Swaps in a three-helix minibinder against a DUF2442 domain-containing protein

The target is a bacterial DUF2442 domain-containing protein, and the binder is a designed minibinder of 83 residues.

Target sequence: MSTSTHEAVALDVRIDEEIHVRLLDGRTVSAPLSWFPRLAAATPAQRADWRLIGRGEGIHWPQLDEDLSVAGLLAGR

Starting binder, the first reference: DRRRRRAAAKLARRIRRRYGRLVRTIRDLFSRRGAEELERELEEIFRRFLERVARGDPDPREIERELEDELDEAIARAAEAAR

Modelled complex:
Amino acid sequence: MSTSTHEAVALDVRIDEEIHVRLLDGRTVSAPLSWFPRLAAATPAQRADWRLIGRGEGIHWPQLDEDLSVAGLLAGR
Amino acid sequence: DRRRRRAAAKLARRIRRRYGRLVRTIRDLFSRRGAEELERELEEIFRRFLERVARGDPDPREIERELEDELDEAIARAAEAAR
């Protein structure tokens, strides 16, 4: 049973004018949607079709073949 | 038939693109040494799946689902090892 509630891993993602990634440690990290052009150009259904990779180290959108790295997001890219 | 060969080629191209993009993401996640070890594991995973596609009898959705499951586990193990 894991008790690592301070891990900087993704739990989910929401997209409006920005990408908002909620982390297990309680933070939400947001970035401009323009950093991810395929997401910016995608339909709502394509944006909603995501899955966590590495137990939240990243997020993958299968229809767009796009990946988001939590570490990269926190580093500002 | 010709339709099946085209579908297999398309799936193989999608899998190869997945590999290329994922390697870039991995390099953001880990130290150089950790990334290199994971990249070798990923290369073996991708090679096995490309061989399955080449054998000519894959359900594209099932192949991609199984691939993503293996990628998820490999990345999670690497992340735990790096902690």

Nothing here was measured in a laboratory: the structures and the effects of every swap alike come from a structure prediction model, so whether any of these designs really binds is unknown.

The first variant carried a single swap, T to L at position 25, in helix 1 of the binder. It is predicted to leave binding about unchanged, and the starting design stayed the reference. T25 had rested against D67 and S69 of the target; L25 kept S69 but lost D67. Elsewhere, the side chain of R21 gained an H-bond to the backbone of D65, while L29 lost its packing on S69 and D72 lost one of its backbone H-bonds, the one to R55. A likely reading is that the larger apolar side chain brought little net gain beside an acidic residue such as D67.

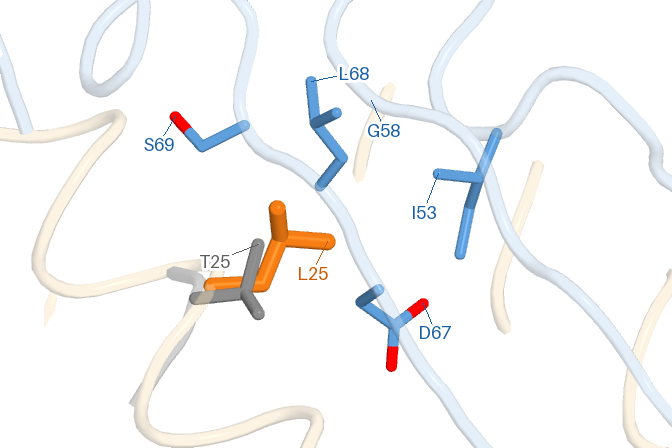
Close-up of T25L, with the old side chain in gray, the new one in orange and the target's residues, including D67 and S69, in blue. Throughout, dashed lines are the polar contacts of just the one model drawn; only those that persist from model to model count as bonds in the text.

The second variant combined three swaps in helix 1: R to Y at position 17, R to Q at position 18 and L to H at position 29. Together they are predicted to impair binding, and the reference did not change. In the reference, R17 made only slight contact with D65, R18 paired with D67 and both packed on and H-bonded to H60, and L29 packed on E57 and S69. The model gave no clear placement for the variant, so its new contacts cannot be read. Glutamine is uncharged and could not keep the salt bridge to D67, which may have contributed, but the three effects cannot be separated.

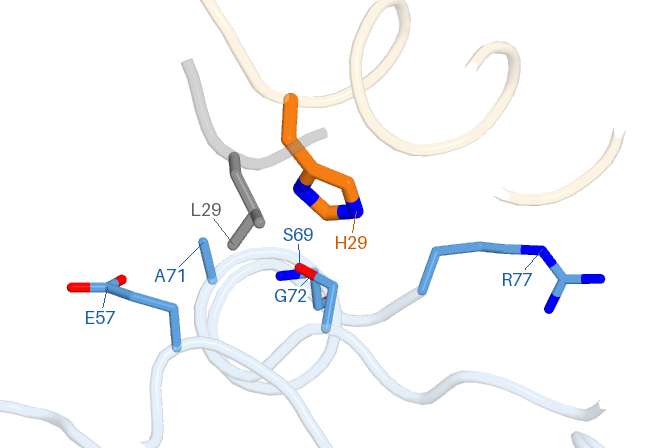
Close-up of L29H, the variant laid onto the earlier design's pose, near E57 and S69 of the target.

The third variant changed R to N at position 21 in helix 1, E to N at position 68 in helix 3, and R to Y at position 83 in the loop at the end of the chain. Predicted affinity decreases, and the starting design remained the reference. R21 had formed a salt bridge with D65 while lying close to the like-charged R38; R83 had formed one with E57; E68 had only grazed R51, I53 and H60. Two of the three swaps removed a positive charge facing a target acid, a plausible cause of the loss, though no single swap can be blamed.

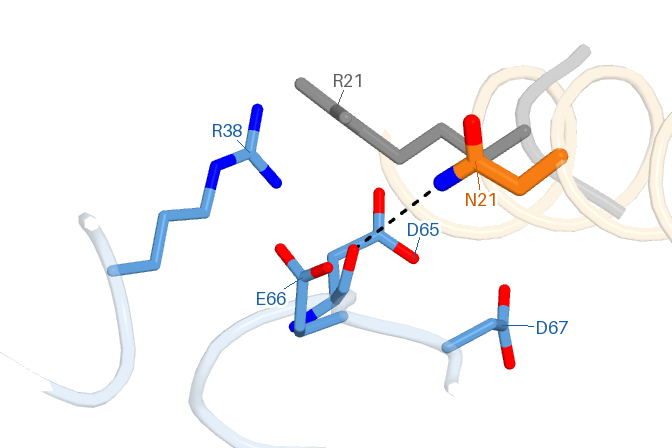
Close-up of R21N, with D65, D67 and R38 of the target among the residues drawn.

The fourth variant altered one face of helix 3: I to L at position 75, A to W at position 76 and A to Y at position 79. It is predicted to impair binding, so the reference stood. I75 had packed on G54, A76 on G54 and R55, and A79 on E57. Without a dependable model of the variant, the new contacts are unknown. Two small alanines became bulky aromatics where the helix already lay against the target, so crowding is a reasonable suspicion, but the contribution of each swap stays open.

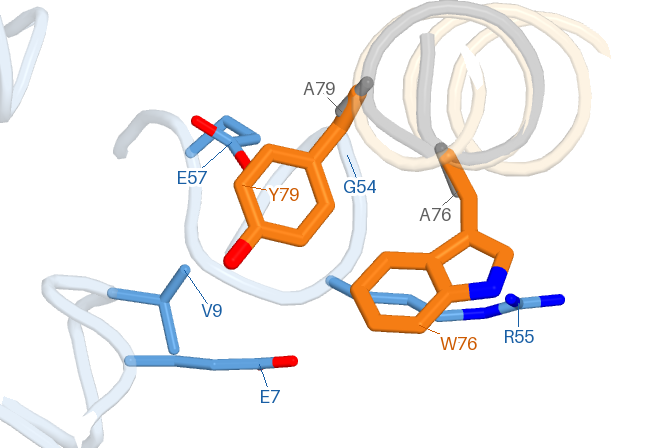
Close-up of A79Y and A76W, the variant laid onto the earlier design's pose, near G54, R55 and E57 of the target.

The fifth variant had one swap, E to F at position 68 in helix 3. It is predicted to improve binding by a large margin, and it became the new reference. E68 had made only glancing contact with R51, I53 and H60, whereas F68 packed on all three. I75 also gained packing on E57, and R21 gained a side-chain H-bond to the backbone of D65. There were losses too: T25 no longer packed on D67, D72 lost its H-bond to the backbone of R55, and R83 lost its salt bridge with E57. The broad, apolar aromatic ring probably covers this patch better than a charged carboxylate does.

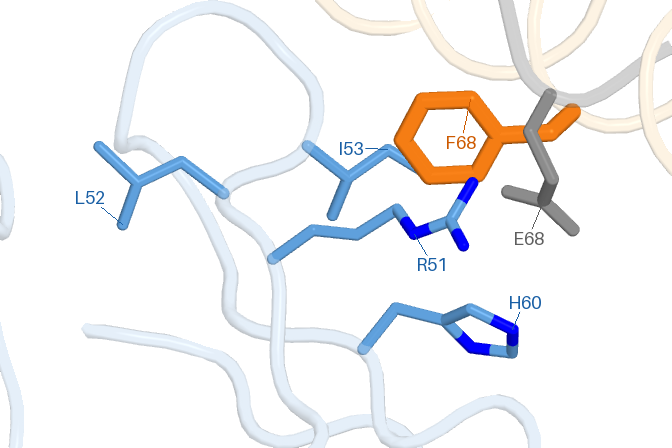
Close-up of E68F, with R51, I53 and H60 of the target.

The sixth variant, built on that reference, combined R to T at position 18, F back to E at position 68, and I to V at position 75. Predicted affinity decreases greatly, and the reference with F68 was kept. The variant gave up the ring over R51, I53 and H60, the charge of R18 opposite D67, and part of the side chain that I75 had laid against I53, G54 and E57. Each loss could matter, but this variant alone does not say how much any of them did.

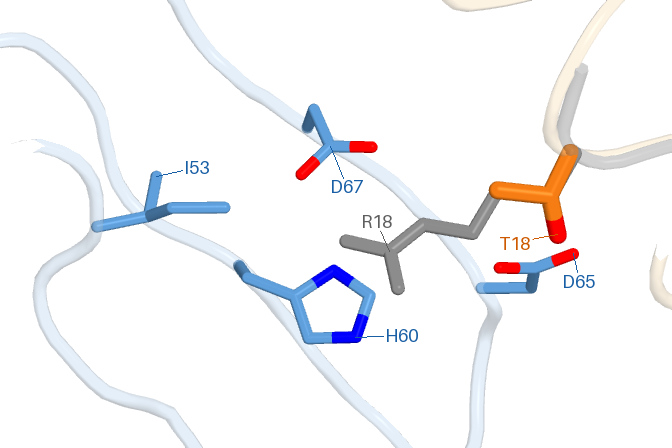
Close-up of R18T, the variant laid onto the earlier design's pose, near H60 and D67 of the target.

The seventh variant tested one of those swaps alone, I to V at position 75. Binding is again predicted to be much weaker, and the reference was unchanged. I75 had packed on I53, G54 and E57. Valine is also apolar but one methylene smaller, so it may fill this spot less fully. That is a modest chemical change for so large a predicted effect, and the contacts do not fully explain it.

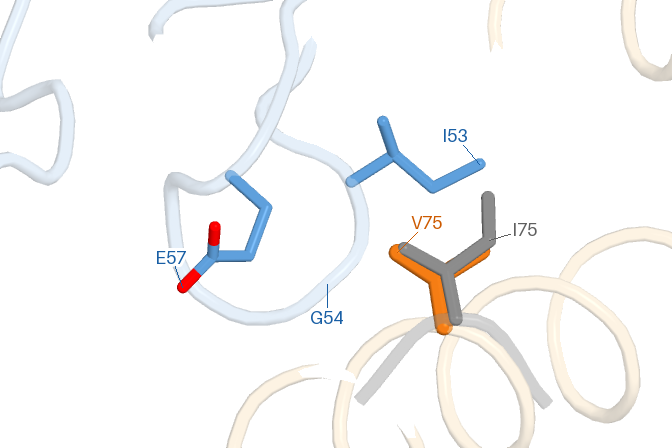
Close-up of I75V, with I53, G54 and E57 of the target.

The eighth variant swapped R to V at position 18. It is predicted to impair binding severely, and the reference held. R18 had packed on and H-bonded to H60 and formed a salt bridge with D67. Valine can offer an apolar surface but neither the charge nor the H-bond, which probably accounts for at least part of the loss.

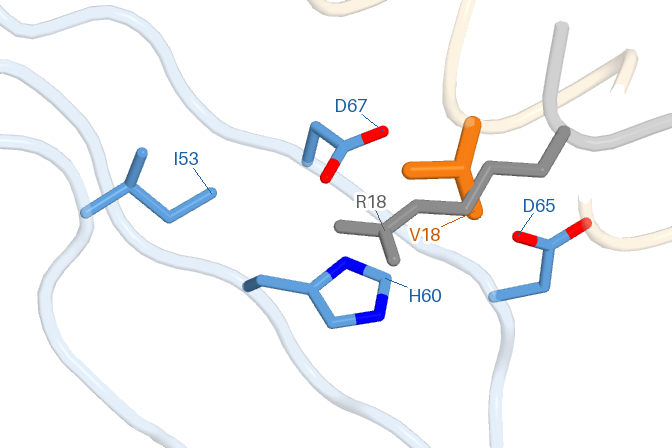
Close-up of R18V, with H60, D65 and D67 of the target.

The ninth variant swapped R to M at position 21. The predicted outcome was a large drop in affinity, with no change of reference. R21 had held D65 in two ways, through a salt bridge and through a side-chain H-bond to its backbone. Methionine is long and flexible but uncharged, so it could supply neither; that likely outweighed any relief from moving a positive charge away from R38.

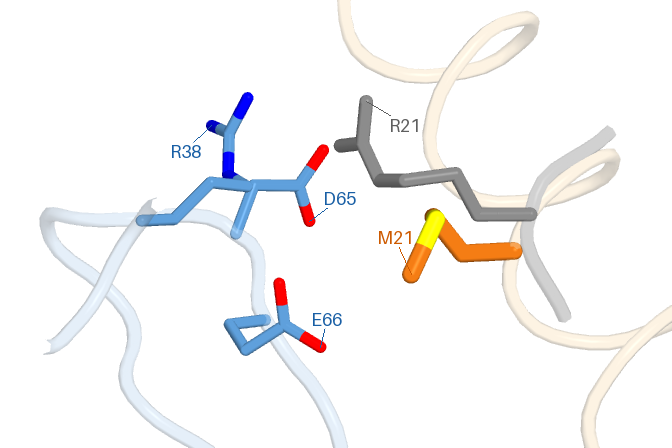
Close-up of R21M, the variant laid onto the earlier design's pose, near R38 and D65 of the target.

The tenth variant placed W at the same position, 21, instead of R. This too is predicted to weaken binding greatly, and the reference stayed. Tryptophan offers a large aromatic surface but no positive charge for D65. As with methionine, the missing charge is the simplest explanation, though the bulk of the ring may also have counted.

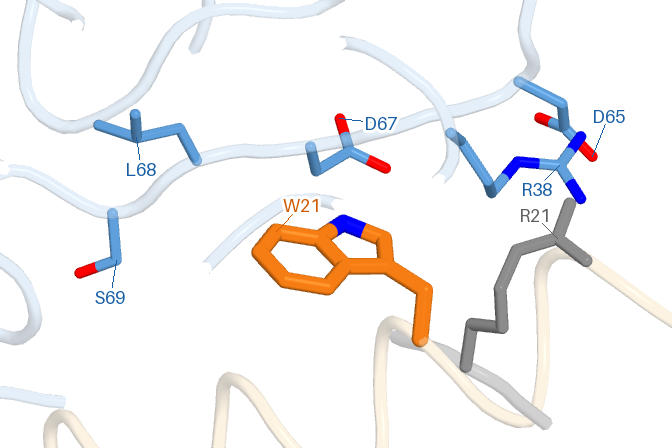
Close-up of R21W, the variant laid onto the earlier design's pose, near R38, D65 and D67 of the target.

The eleventh variant made three swaps in helix 1: R to T at position 18, L to F at position 22 and L to V at position 29. Together they are predicted to improve binding strongly, and this design became the new reference. The binder shifted on the target. T18 still packed on H60, without the old salt bridge to D67, but R21 now paired with D67 and no longer crowded R38. L22 had made no steady contact; F22 packed on I53, E57, G58 and S69. Y19 gained an H-bond to R51 and packing on I53, while position 29 touched the target only lightly before and after. Against this, R21 lost its H-bond to the backbone of D65 and F68 its packing on I53. The new aromatic surface at position 22 is a plausible source of the gain, but the three swaps were not tested apart.

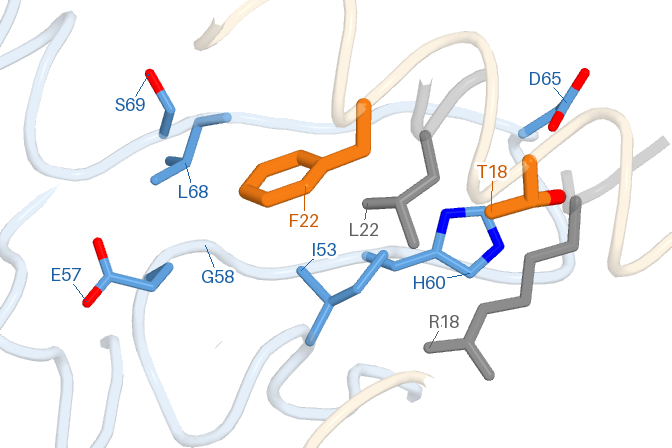
Close-up of R18T and L22F, the old binder laid onto the new pose, with I53, E57, H60 and S69 of the target.

The twelfth variant changed A to S at position 8 in helix 1, L to E at position 50 in helix 2, and E to A at position 66 in helix 3. Predicted affinity is essentially the same, and the reference was retained. None of these residues had a steady contact with the target before or after, which fits the flat result.

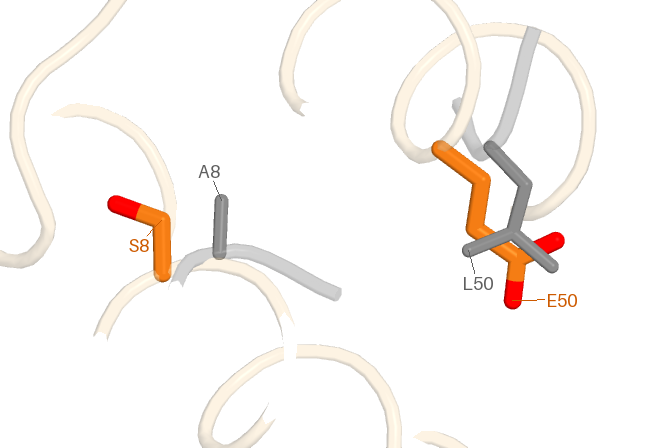
Close-up of A8S and L50E, with no target residue close enough to be drawn.

The thirteenth variant returned to position 25, swapping T to L in the new reference. Here it is predicted to impair binding greatly, and the reference was kept. T25 had only brushed S69, while L25 packed on both I53 and S69. Yet the binder shifted, and T18 lost its packing on H60 while Y19 lost both its H-bond to R51 and its packing on I53. The larger leucine probably competes for room near I53, so its own added contacts come at the expense of its neighbors'.

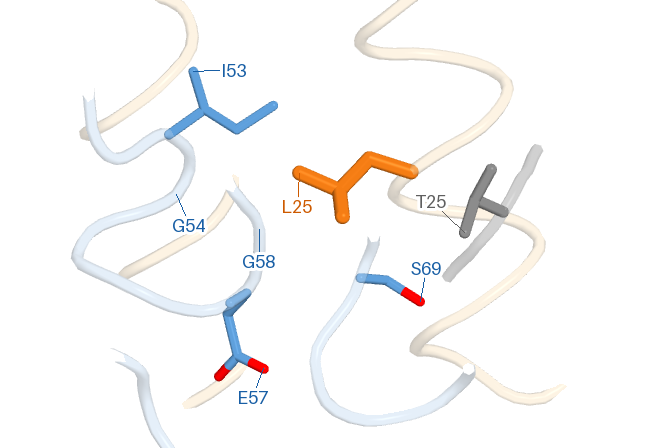
Close-up of T25L, the old binder laid onto the new pose, with I53 and S69 among the target residues drawn.

The fourteenth variant combined P to V at position 58 in a loop with R to A at position 65 and E to D at position 73, both in helix 3. It is predicted to bind about as well as the reference, which was not replaced. Positions 58 and 65 did not touch the target. At position 73 the shorter acid kept the salt bridge with R55, consistent with the negative charge being what matters there.

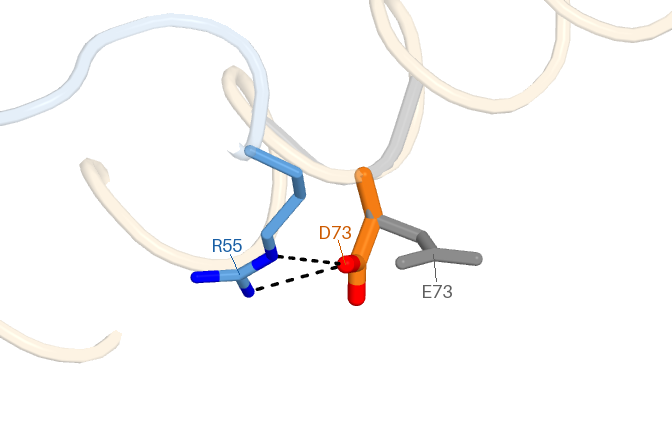
Close-up of E73D, with R55 of the target.

The fifteenth variant repeated the swap of I to V at position 75, now in the newer reference. Once more a large loss of affinity is predicted, and the reference stood. I75 had packed on G54 and E57 in this pose. The same swap was strongly unfavorable in both settings, which suggests that valine's smaller side chain is a poor substitute here.

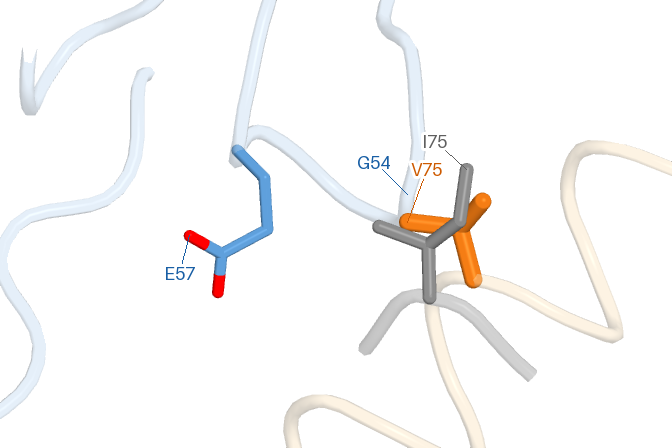
Close-up of I75V, with G54 and E57 of the target.

The sixteenth variant swapped V to A at position 53 in helix 2. It is predicted to impair binding greatly, so the reference was not replaced. V53 had no steady contact with the target, so the interface does not explain the result. One possibility is that the smaller alanine weakens packing within the binder itself.

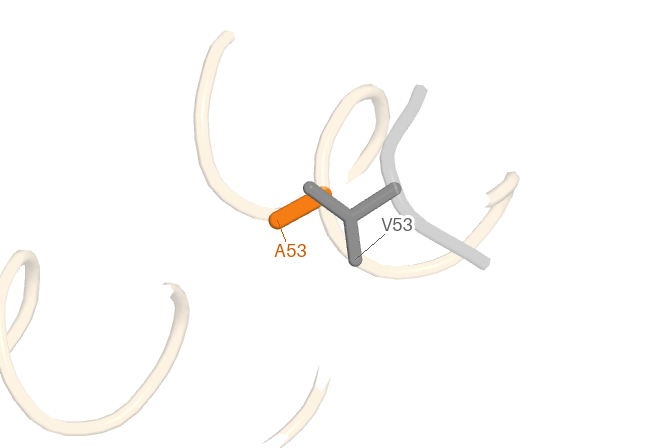
Close-up of V53A, the variant laid onto the earlier design's pose, with no target residue close enough to be drawn.

The best design overall is therefore the one carrying F68 together with T18, F22 and V29, predicted to bind far better than the starting design: DRRRRRAAAKLARRIRRTYGRFVRTIRDVFSRRGAEELERELEEIFRRFLERVARGDPDPREIERELFDELDEAIARAAEAAR

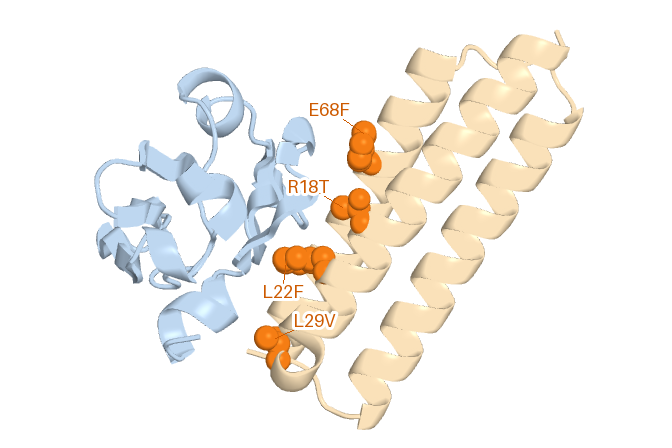
The whole final complex, with the target in pale blue, the binder in pale orange and the side chains that differ from the start as orange spheres.

Taken together, the predictions favor a binder that sets apolar surface against the region around I53 and charged side chains against the target's charged residues. Position 68 carries the clearest lesson: phenylalanine, tested alone, was far better than glutamate. Phenylalanine at position 22 looks useful for the same reason, but its share of the gain is unproven. Position 75 favors isoleucine; valine failed in both references, and leucine fared poorly only in company.

Position 21 needs arginine to face D65 and D67, since neither methionine nor tryptophan could stand in for it. On the other side, D72 and E73 answer R55 with negative charge, and aspartate serves as well as glutamate at position 73. Position 18 depends on its surroundings: replacing arginine with valine alone was costly, yet threonine was accepted alongside F22 and V29. Position 25 is best left as threonine once F22 is in place.

What to avoid is removing a charge that faces an opposite one, or adding bulk where the fit is already close. Large aromatics at positions 76 and 79 are doubtful, though they were tried only together with a third swap. Positions away from the target can often vary, but V53 is a warning that a residue without contacts may still matter.